Engineer: What surface does this 93-residue minibinder cover on Cmr5, the CRISPR type III-B/RAMP module-associated protein from Thermoprotei?

The target is: MEEKLLLYSVLECINQITSKCGSSTDIVKKVRSRARSIPSYSFTKGLVYSLVYIASRSSKDLVETGLKAQKCEEVINEIIMKKEVGNEEKSYAIYGAILLYIAKKLNIVNGNRFDDIIRDITKSPVAEIKMWSVLDWFKRFVEAYIRERE

The starting binder is: SPVEKLNIKIYDDDTAETLEKKIRALKRVFKKEARKAMKKMDPGSPKYQILKQAIIGLDFQFKDLSPYSAQELLAQAKYLRYLLRRFMSQALN

Predicted structure:
Amino acid sequence: MEEKLLLYSVLECINQITSKCGSSTDIVKKVRSRARSIPSYSFTKGLVYSLVYIASRSSKDLVETGLKAQKCEEVINEIIMKKEVGNEEKSYAIYGAILLYIAKKLNIVNGNRFDDIIRDITKSPVAEIKMWSVLDWFKRFVEAYIRERE
Amino acid sequence: SPVEKLNIKIYDDDTAETLEKKIRALKRVFKKEARKAMKKMDPGSPKYQILKQAIIGLDFQFKDLSPYSAQELLAQAKYLRYLLRRFMSQALN
Repeated sequence: MEEKLLLYSVLECINQITSKCGSSTDIVKKVRSRARSIPSYSFTKGLVYSLVYIASRSSKDLVETGLKAQKCEEVINEIIMKKEVGNEEKSYAIYGAILLYIAKKLNIVNGNRFDDIIRDITKSPVAEIKMWSVLDWFKRFVEAYIRERE
Repeated sequence: SPVEKLNIKIYDDDTAETLEKKIRALKRVFKKEARKAMKKMDPGSPKYQILKQAIIGLDFQFKDLSPYSAQELLAQAKYLRYLLRRFMSQALN
């Protein structure tokens, strides 16, 4: 049951990334790079470190889009429409917001504010254990659906 | 002690196959020791629920879908050991 919702939520977000941003654009390739590299920060230094790092490379407000969205489409649209935000910052924001969107959809976290999520994860490592699967699945899906030429 | 049983030795030159086995062992040992401790706890208590949720989280993970290199598996194994030992210590205090 929860595994099925995880898979559908990851696929939903991958489909929205590719359809809204295009399959080979600079921003999509950067999102792929974040999904492949950032999980090691979580595995080495913890989930809180990874989330704070992502916010530092974008903003808390952009990442919080994931906590407020009803559909992953809303996350993608909200961030890509920010004209004053470059592709690198957008890629961190999209990745972080998608993680929080999926985490909330799976009831791993609750709340609409980044600071509350950080506090909750700090109090209980259960969210971190569950999020390992989200990180792993998202990495697998970006590798399968968003290819780089090489 | 349960925390000490989770101190599985992890070496920098462990192969990916060995690291996967150690990650599985960490999960197995944690669940065994957590279930044993939970038998002595009130099921309604915060400590019981913490251990129960950790077991659920470990069962949720996809062990065969991790395409990580040996270097990444090394980091995973070391961090999982740290996390599970801390979690067990917090629950048993």

Analyst: A mostly helical patch, centred on target Pro125 to Arg140 and Phe43 to Gly46. The binder meets it with helix 3, helix 4 and the loop between them. All structures and binding effects here are computed rather than measured, and may be mistaken.

Engineer: Take Q61E+F62Y+L83K. In the binder's loop, Gln61 hydrogen-bonds to the target's Ile129 backbone and Phe62 has no steady partner. Leu83, on helix 4, rests against target Pro125 and Glu128. Does this mutant weaken the hold?

Analyst: Yes, the predicted hold is reduced. No reliable bound arrangement emerges, so the cause is unclear, though two new charges near nonpolar surface may be costly.

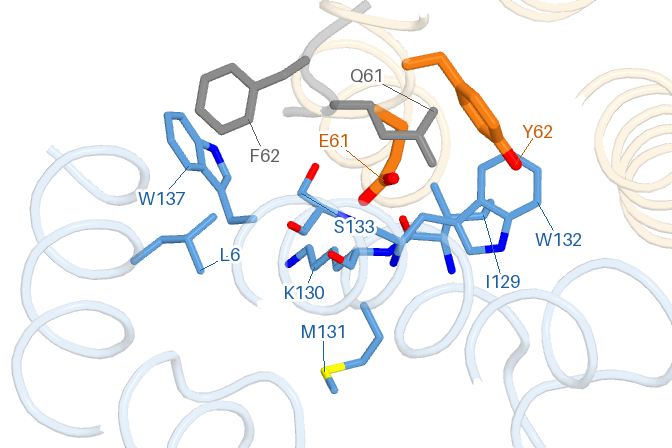
Q61E+F62Y overlaid on the parent's pose near target Ile129 and Trp132, with old side chains gray, new ones orange and target residues blue. Here and below, any dashes link polar atoms that lie close in one sampled model; the discussion ignores those that don't recur across predictions.

Engineer: L83P alone replaces that leucine beside target Pro125 and Glu128. Is binding gained or reduced?

Analyst: Reduced, by prediction, with no dependable placement. Proline lacks a backbone NH and probably distorts helix 4.

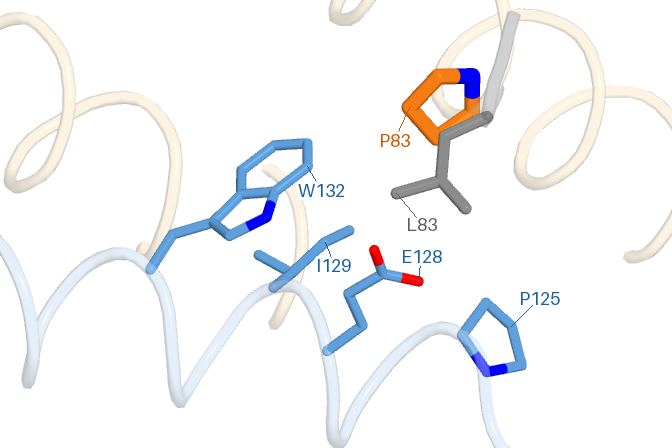
L83P near target Pro125, Glu128 and Ile129.

Engineer: F62P changes the loop phenylalanine that lacks a steady partner. Tighter, looser or the same?

Analyst: Much tighter, as modelled, so this becomes the parent, the design that mutations build on. Pro62 settles against target Ser133 and Asp136. Its ring restricts the backbone and may preshape the loop for binding.

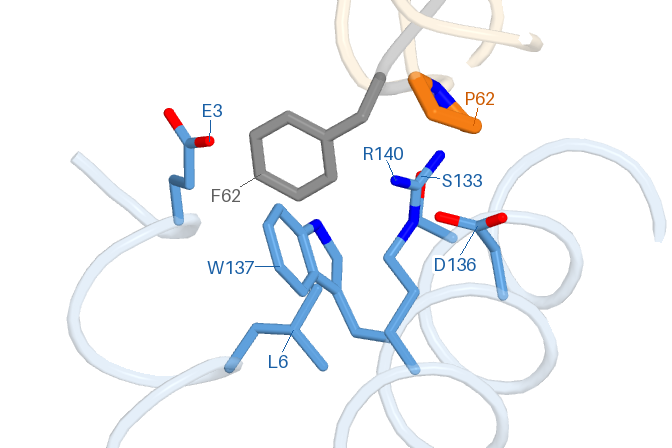
F62P near target Ser133, Asp136 and Trp137.

Engineer: Evaluate G57W+Q61Y+Y79H. Gly57, on helix 3, grazes target Ile129 and Lys130, and Gln61 bonds to the Ile129 backbone. Tyr79, on helix 4, covers target Phe43 to Gly46 and hydrogen-bonds to Glu128. Better, worse or equivalent?

Analyst: A far worse predicted binder, with no convincing docking. Larger rings at 57 and 61 may crowd the interface, but no mutation can be singled out.

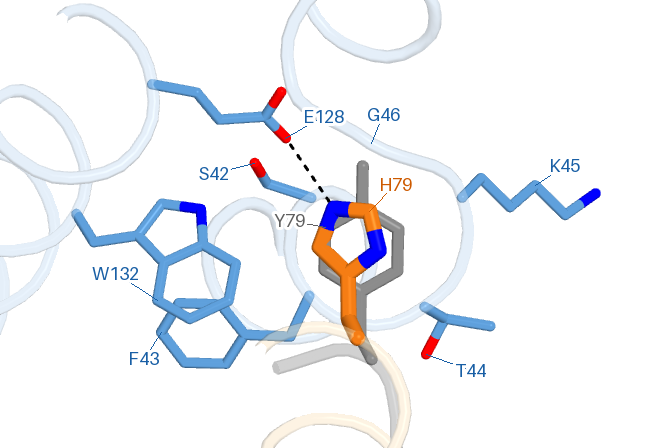
Y79H near target Phe43, Glu128 and Trp132.

Engineer: In F60M+P67D+S89E, helix 3's Phe60 starts against target Glu2, Glu3, Leu6 and Ser133. Loop Pro67 brushes target Arg140, and helix 4's Ser89 has no steady contact. Is the hold reduced?

Analyst: No, the computed hold is about the same, and the parent stays. Met60 keeps most of the packing and Glu89 finds no partner. Asp67 forms a salt bridge with target Arg140 but lies near Glu143, so attraction and repulsion may cancel.

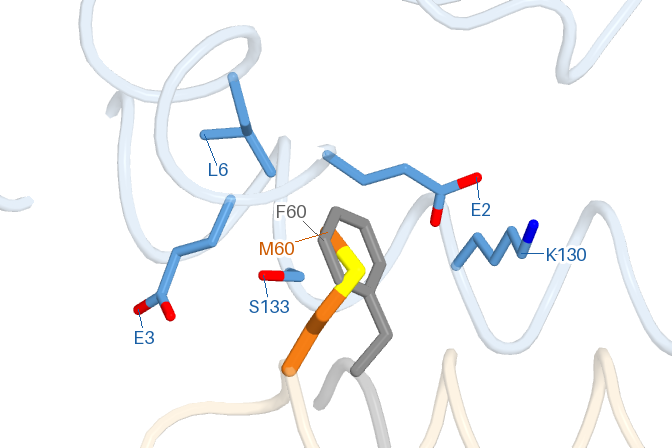
F60M near target Glu2, Glu3 and Leu6.

Engineer: L83R puts arginine where leucine meets target Pro125 and Glu128. Is binding gained or reduced?

Analyst: Greatly reduced in the prediction. Arg83 makes a salt bridge with Glu128 but loses the packing on Pro125. Nonpolar fit seems to matter more here than charge pairing.

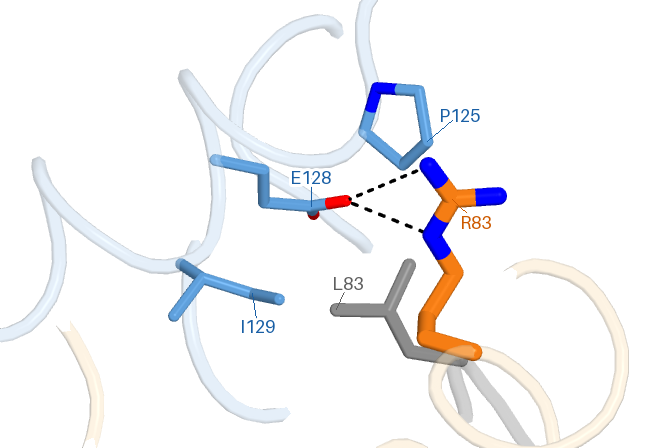
L83R near target Pro125, Glu128 and Ile129.

Engineer: Give a verdict on Y68F. Loop Tyr68 leans on target Phe43 and hydrogen-bonds to Asp136. Tighter, looser or the same?

Analyst: Predicted to be much looser. Phe68 touches Asp136 without bonding and leaves Phe43, although binder Glu72 gains a salt bridge to target Lys139. The hydroxyl probably anchors the loop in this parent.

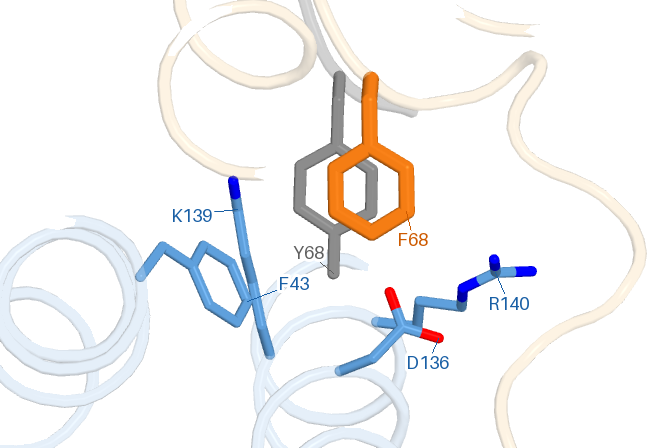
Y68F near target Phe43, Asp136 and Lys139.

Engineer: Evaluate F60M alone, replacing the ring against target Glu2, Glu3, Leu6 and Ser133. Better, worse or equivalent?

Analyst: A better binder by prediction, and the new parent. Met60's backbone bonds to target Trp137 instead of Ser133. Binder Gly57 and Gln61 add contacts with Ser133, and Pro62 with Trp137, so a flexible side chain may let this stretch seat more closely. P67D+S89E apparently offset that benefit earlier.

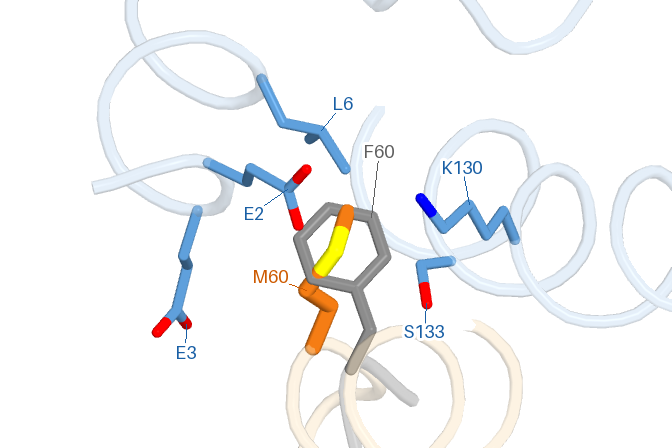
F60M near target Glu2, Glu3 and Ser133.

Engineer: Y68M replaces the tyrosine that touches and bonds to target Asp136. Does it weaken the hold?

Analyst: Yes, the expected hold falls sharply. Met68 only skims target Phe43. As with phenylalanine, the likely cost is losing the Asp136 bond without adequate compensation.

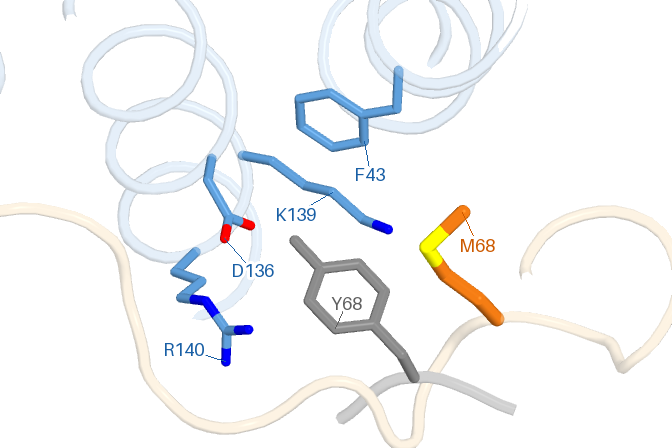
Y68M near target Phe43 and Asp136.

Engineer: Q61L removes the amide that bonds to the target's Ile129 backbone, beside Trp132 and Ser133. Is binding gained or reduced?

Analyst: Heavily reduced, as computed. Leu61 still touches Trp132 and Ser133, but its side chain cannot hydrogen-bond. Binder Met60 also loses target Glu3, and Tyr79 loses target Thr44, suggesting that the amide helps align this parent.

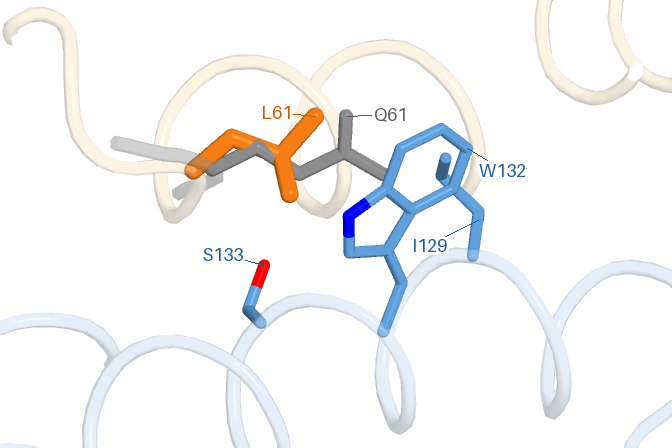
Q61L near target Ile129, Trp132 and Ser133.

Engineer: Consider Y68L+Y79R+F87V. Tyr68 bonds to target Asp136 and Tyr79 to target Glu128, while helix 4's Phe87 covers target Pro125, Val126 and Ile129. Tighter, looser or the same?

Analyst: Tighter in the model, and all three carry forward. Arg79 forms a salt bridge with Glu128 while lying against target Phe43, Gly46 and Trp132. Val87 keeps Pro125 and Val126, and binder Ala75 and Leu83 gain packing. Leu68 has no steady contact, so gains along helix 4 plausibly outweigh the lost bond, though the credit cannot be divided.

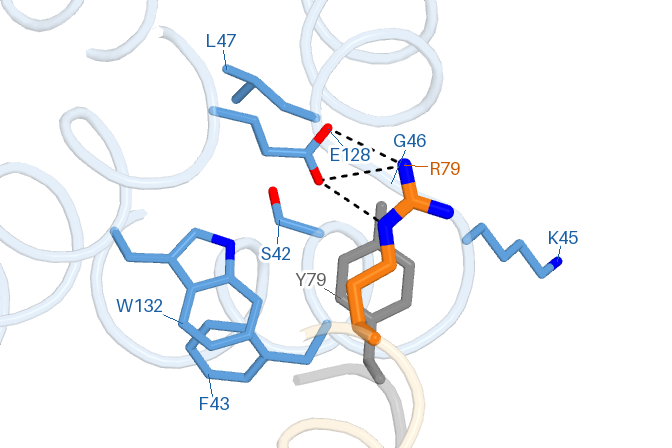
Y79R near target Phe43, Glu128 and Trp132.

Engineer: Evaluate Q76F+L83D+V87M, all on helix 4. Gln76 meets target Phe43 and Trp132; Leu83 meets target Pro125, Glu128, Ile129 and Trp132; Val87 meets target Pro125 and Val126. Better, worse or equivalent?

Analyst: Predicted to be far worse. Phe76 and Met87 keep the old contacts, but Asp83 loses Trp132 and brings a negative charge close to Glu128. That repulsion is a likely cause, although it is not isolated.

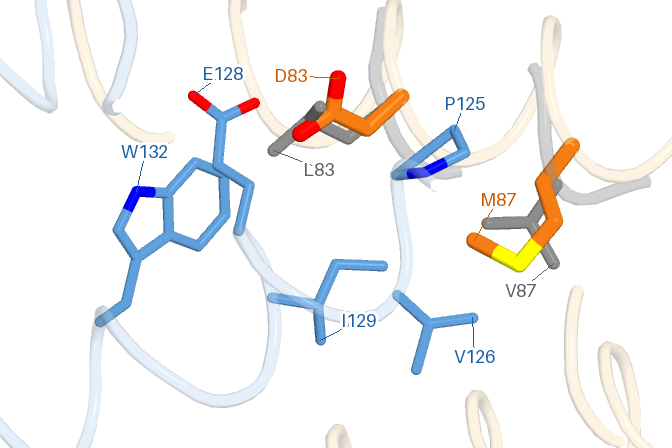
L83D+V87M near target Pro125, Val126 and Glu128.

Engineer: In Q53N+R79K+L83F, the parent's Gln53, on helix 3, bonds to target Lys130. Arg79 pairs with target Glu128, and Leu83 sits among target Pro125, Ile129 and Trp132. Is the hold reduced?

Analyst: Yes, the modelled hold is far weaker. Asn53 loses the hydrogen bond, Lys79 the salt bridge and Phe83 the Trp132 contact. The shorter polar side chains may not reach, and the ring may fit poorly, but their shares are unknown.

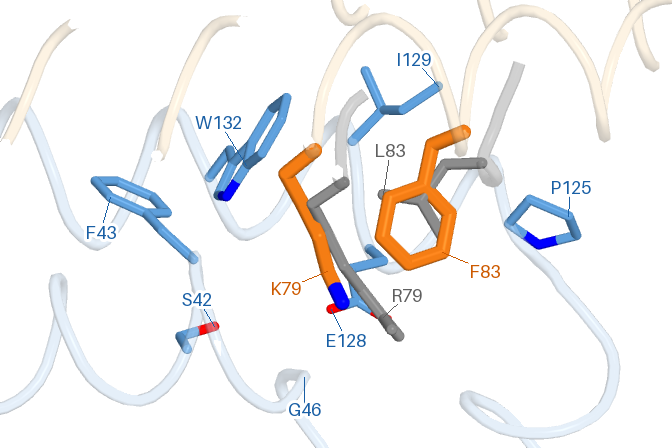
R79K+L83F near target Phe43, Glu128 and Trp132.

Engineer: Take D64E+E72I+Q76R. Loop Asp64 bonds through its backbone to target Arg140, helix 4's Glu72 grazes target Lys139, and Gln76 lies against target Phe43 and Trp132. Is binding gained or reduced?

Analyst: Gained, by prediction, making this the parent. Glu64 keeps the backbone bond, Ile72 reaches target Ser40, and Arg76 keeps both aromatic partners while adding a salt bridge to target Asp136. Binder Ser66 also bonds to target Glu143. Together these may compensate for Gln61 losing its bond to target Ile129.

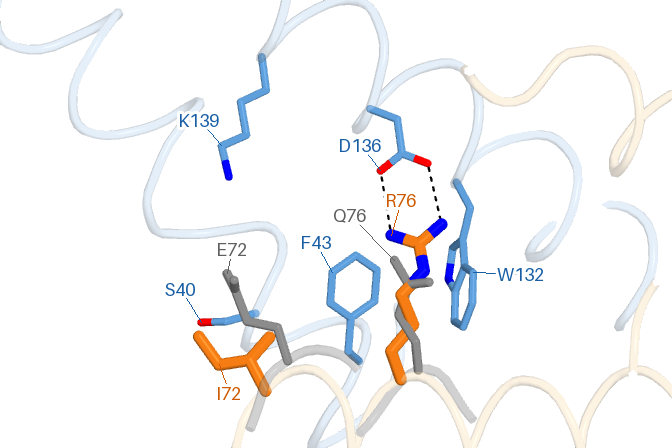
E72I+Q76R near target Ser40, Phe43, Trp132 and Asp136.

Engineer: Give a verdict on I50L+R79I+Q90R. Helix 3's Ile50 brushes target Val126, Arg79 pairs with target Glu128, and helix 4's Gln90 bonds to the target's Lys123 backbone. Tighter, looser or the same?

Analyst: Looser, as predicted. Leu50 and Arg90 preserve the old contacts, while Ile79 touches target Thr44 and Trp132 but cannot pair with Glu128. The missing salt bridge probably contributes.

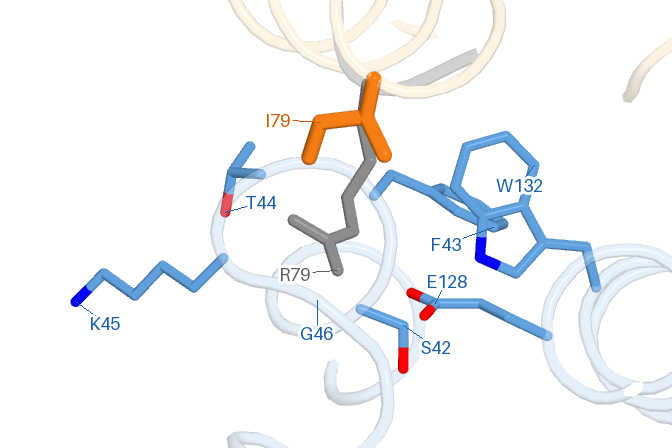
R79I near target Thr44, Glu128 and Trp132.

Engineer: Evaluate G57M+P62W+R79H. Gly57's backbone bonds to target Ser133, Pro62 rests on target Asp136 and Trp137, and Arg79 pairs with target Glu128. Better, worse or equivalent?

Analyst: A far worse binder in the prediction, with no trustworthy placement to explain why. Bulk at 57 and 62 and shorter reach at 79 could all contribute.

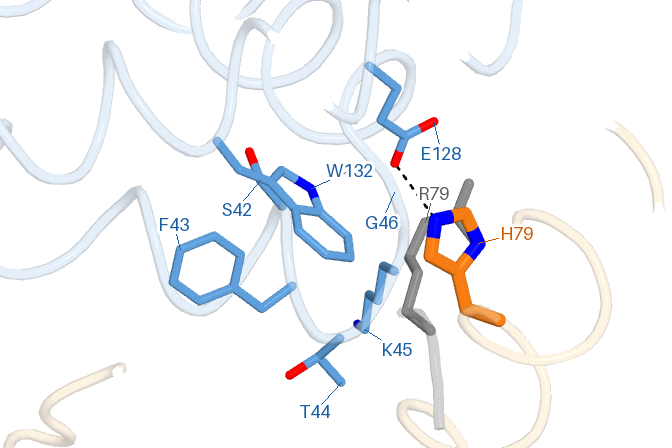
R79H near target Phe43, Glu128 and Trp132.

Engineer: Which design ranks best overall?

Analyst: The one carrying F60M+F62P+D64E+Y68L+E72I+Q76R+Y79R+F87V. It is predicted to bind far better than the start, with a confidently modelled interface.

Its sequence is: SPVEKLNIKIYDDDTAETLEKKIRALKRVFKKEARKAMKKMDPGSPKYQILKQAIIGLDMQPKELSPLSAQILLARAKRLRYLLRRVMSQALN

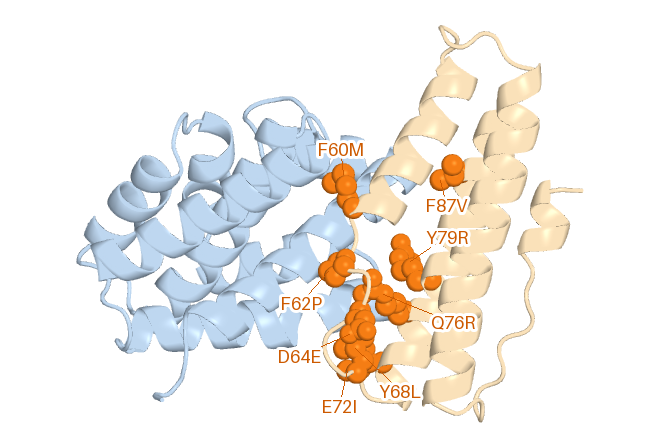
The final complex, with the target pale blue, the binder pale orange and side chains that differ from the start as orange spheres.

Engineer: What does this target want from a binder?

Analyst: The predictions favor arginines at binder positions 76 and 79, long enough to lie along target Phe43 and Trp132 while pairing with Asp136 and Glu128, though both arrive alongside other mutations. They favor leucine at 83 and a nonpolar side chain at 87, against the target surface around Pro125. On helix 3 and the loop, they favor flexible Met60, rigid Pro62 and glutamine at 61, with weaker evidence for keeping Gln53 and Gly57.

They disfavor charge or proline at 83, and every mutant with histidine, lysine or isoleucine at 79, or bulk at 57, fares worse, always in combination. Removing the side-chain hydrogen bonds of binder Gln61 or Tyr68 is predicted to be costly unless new contacts elsewhere make up for them.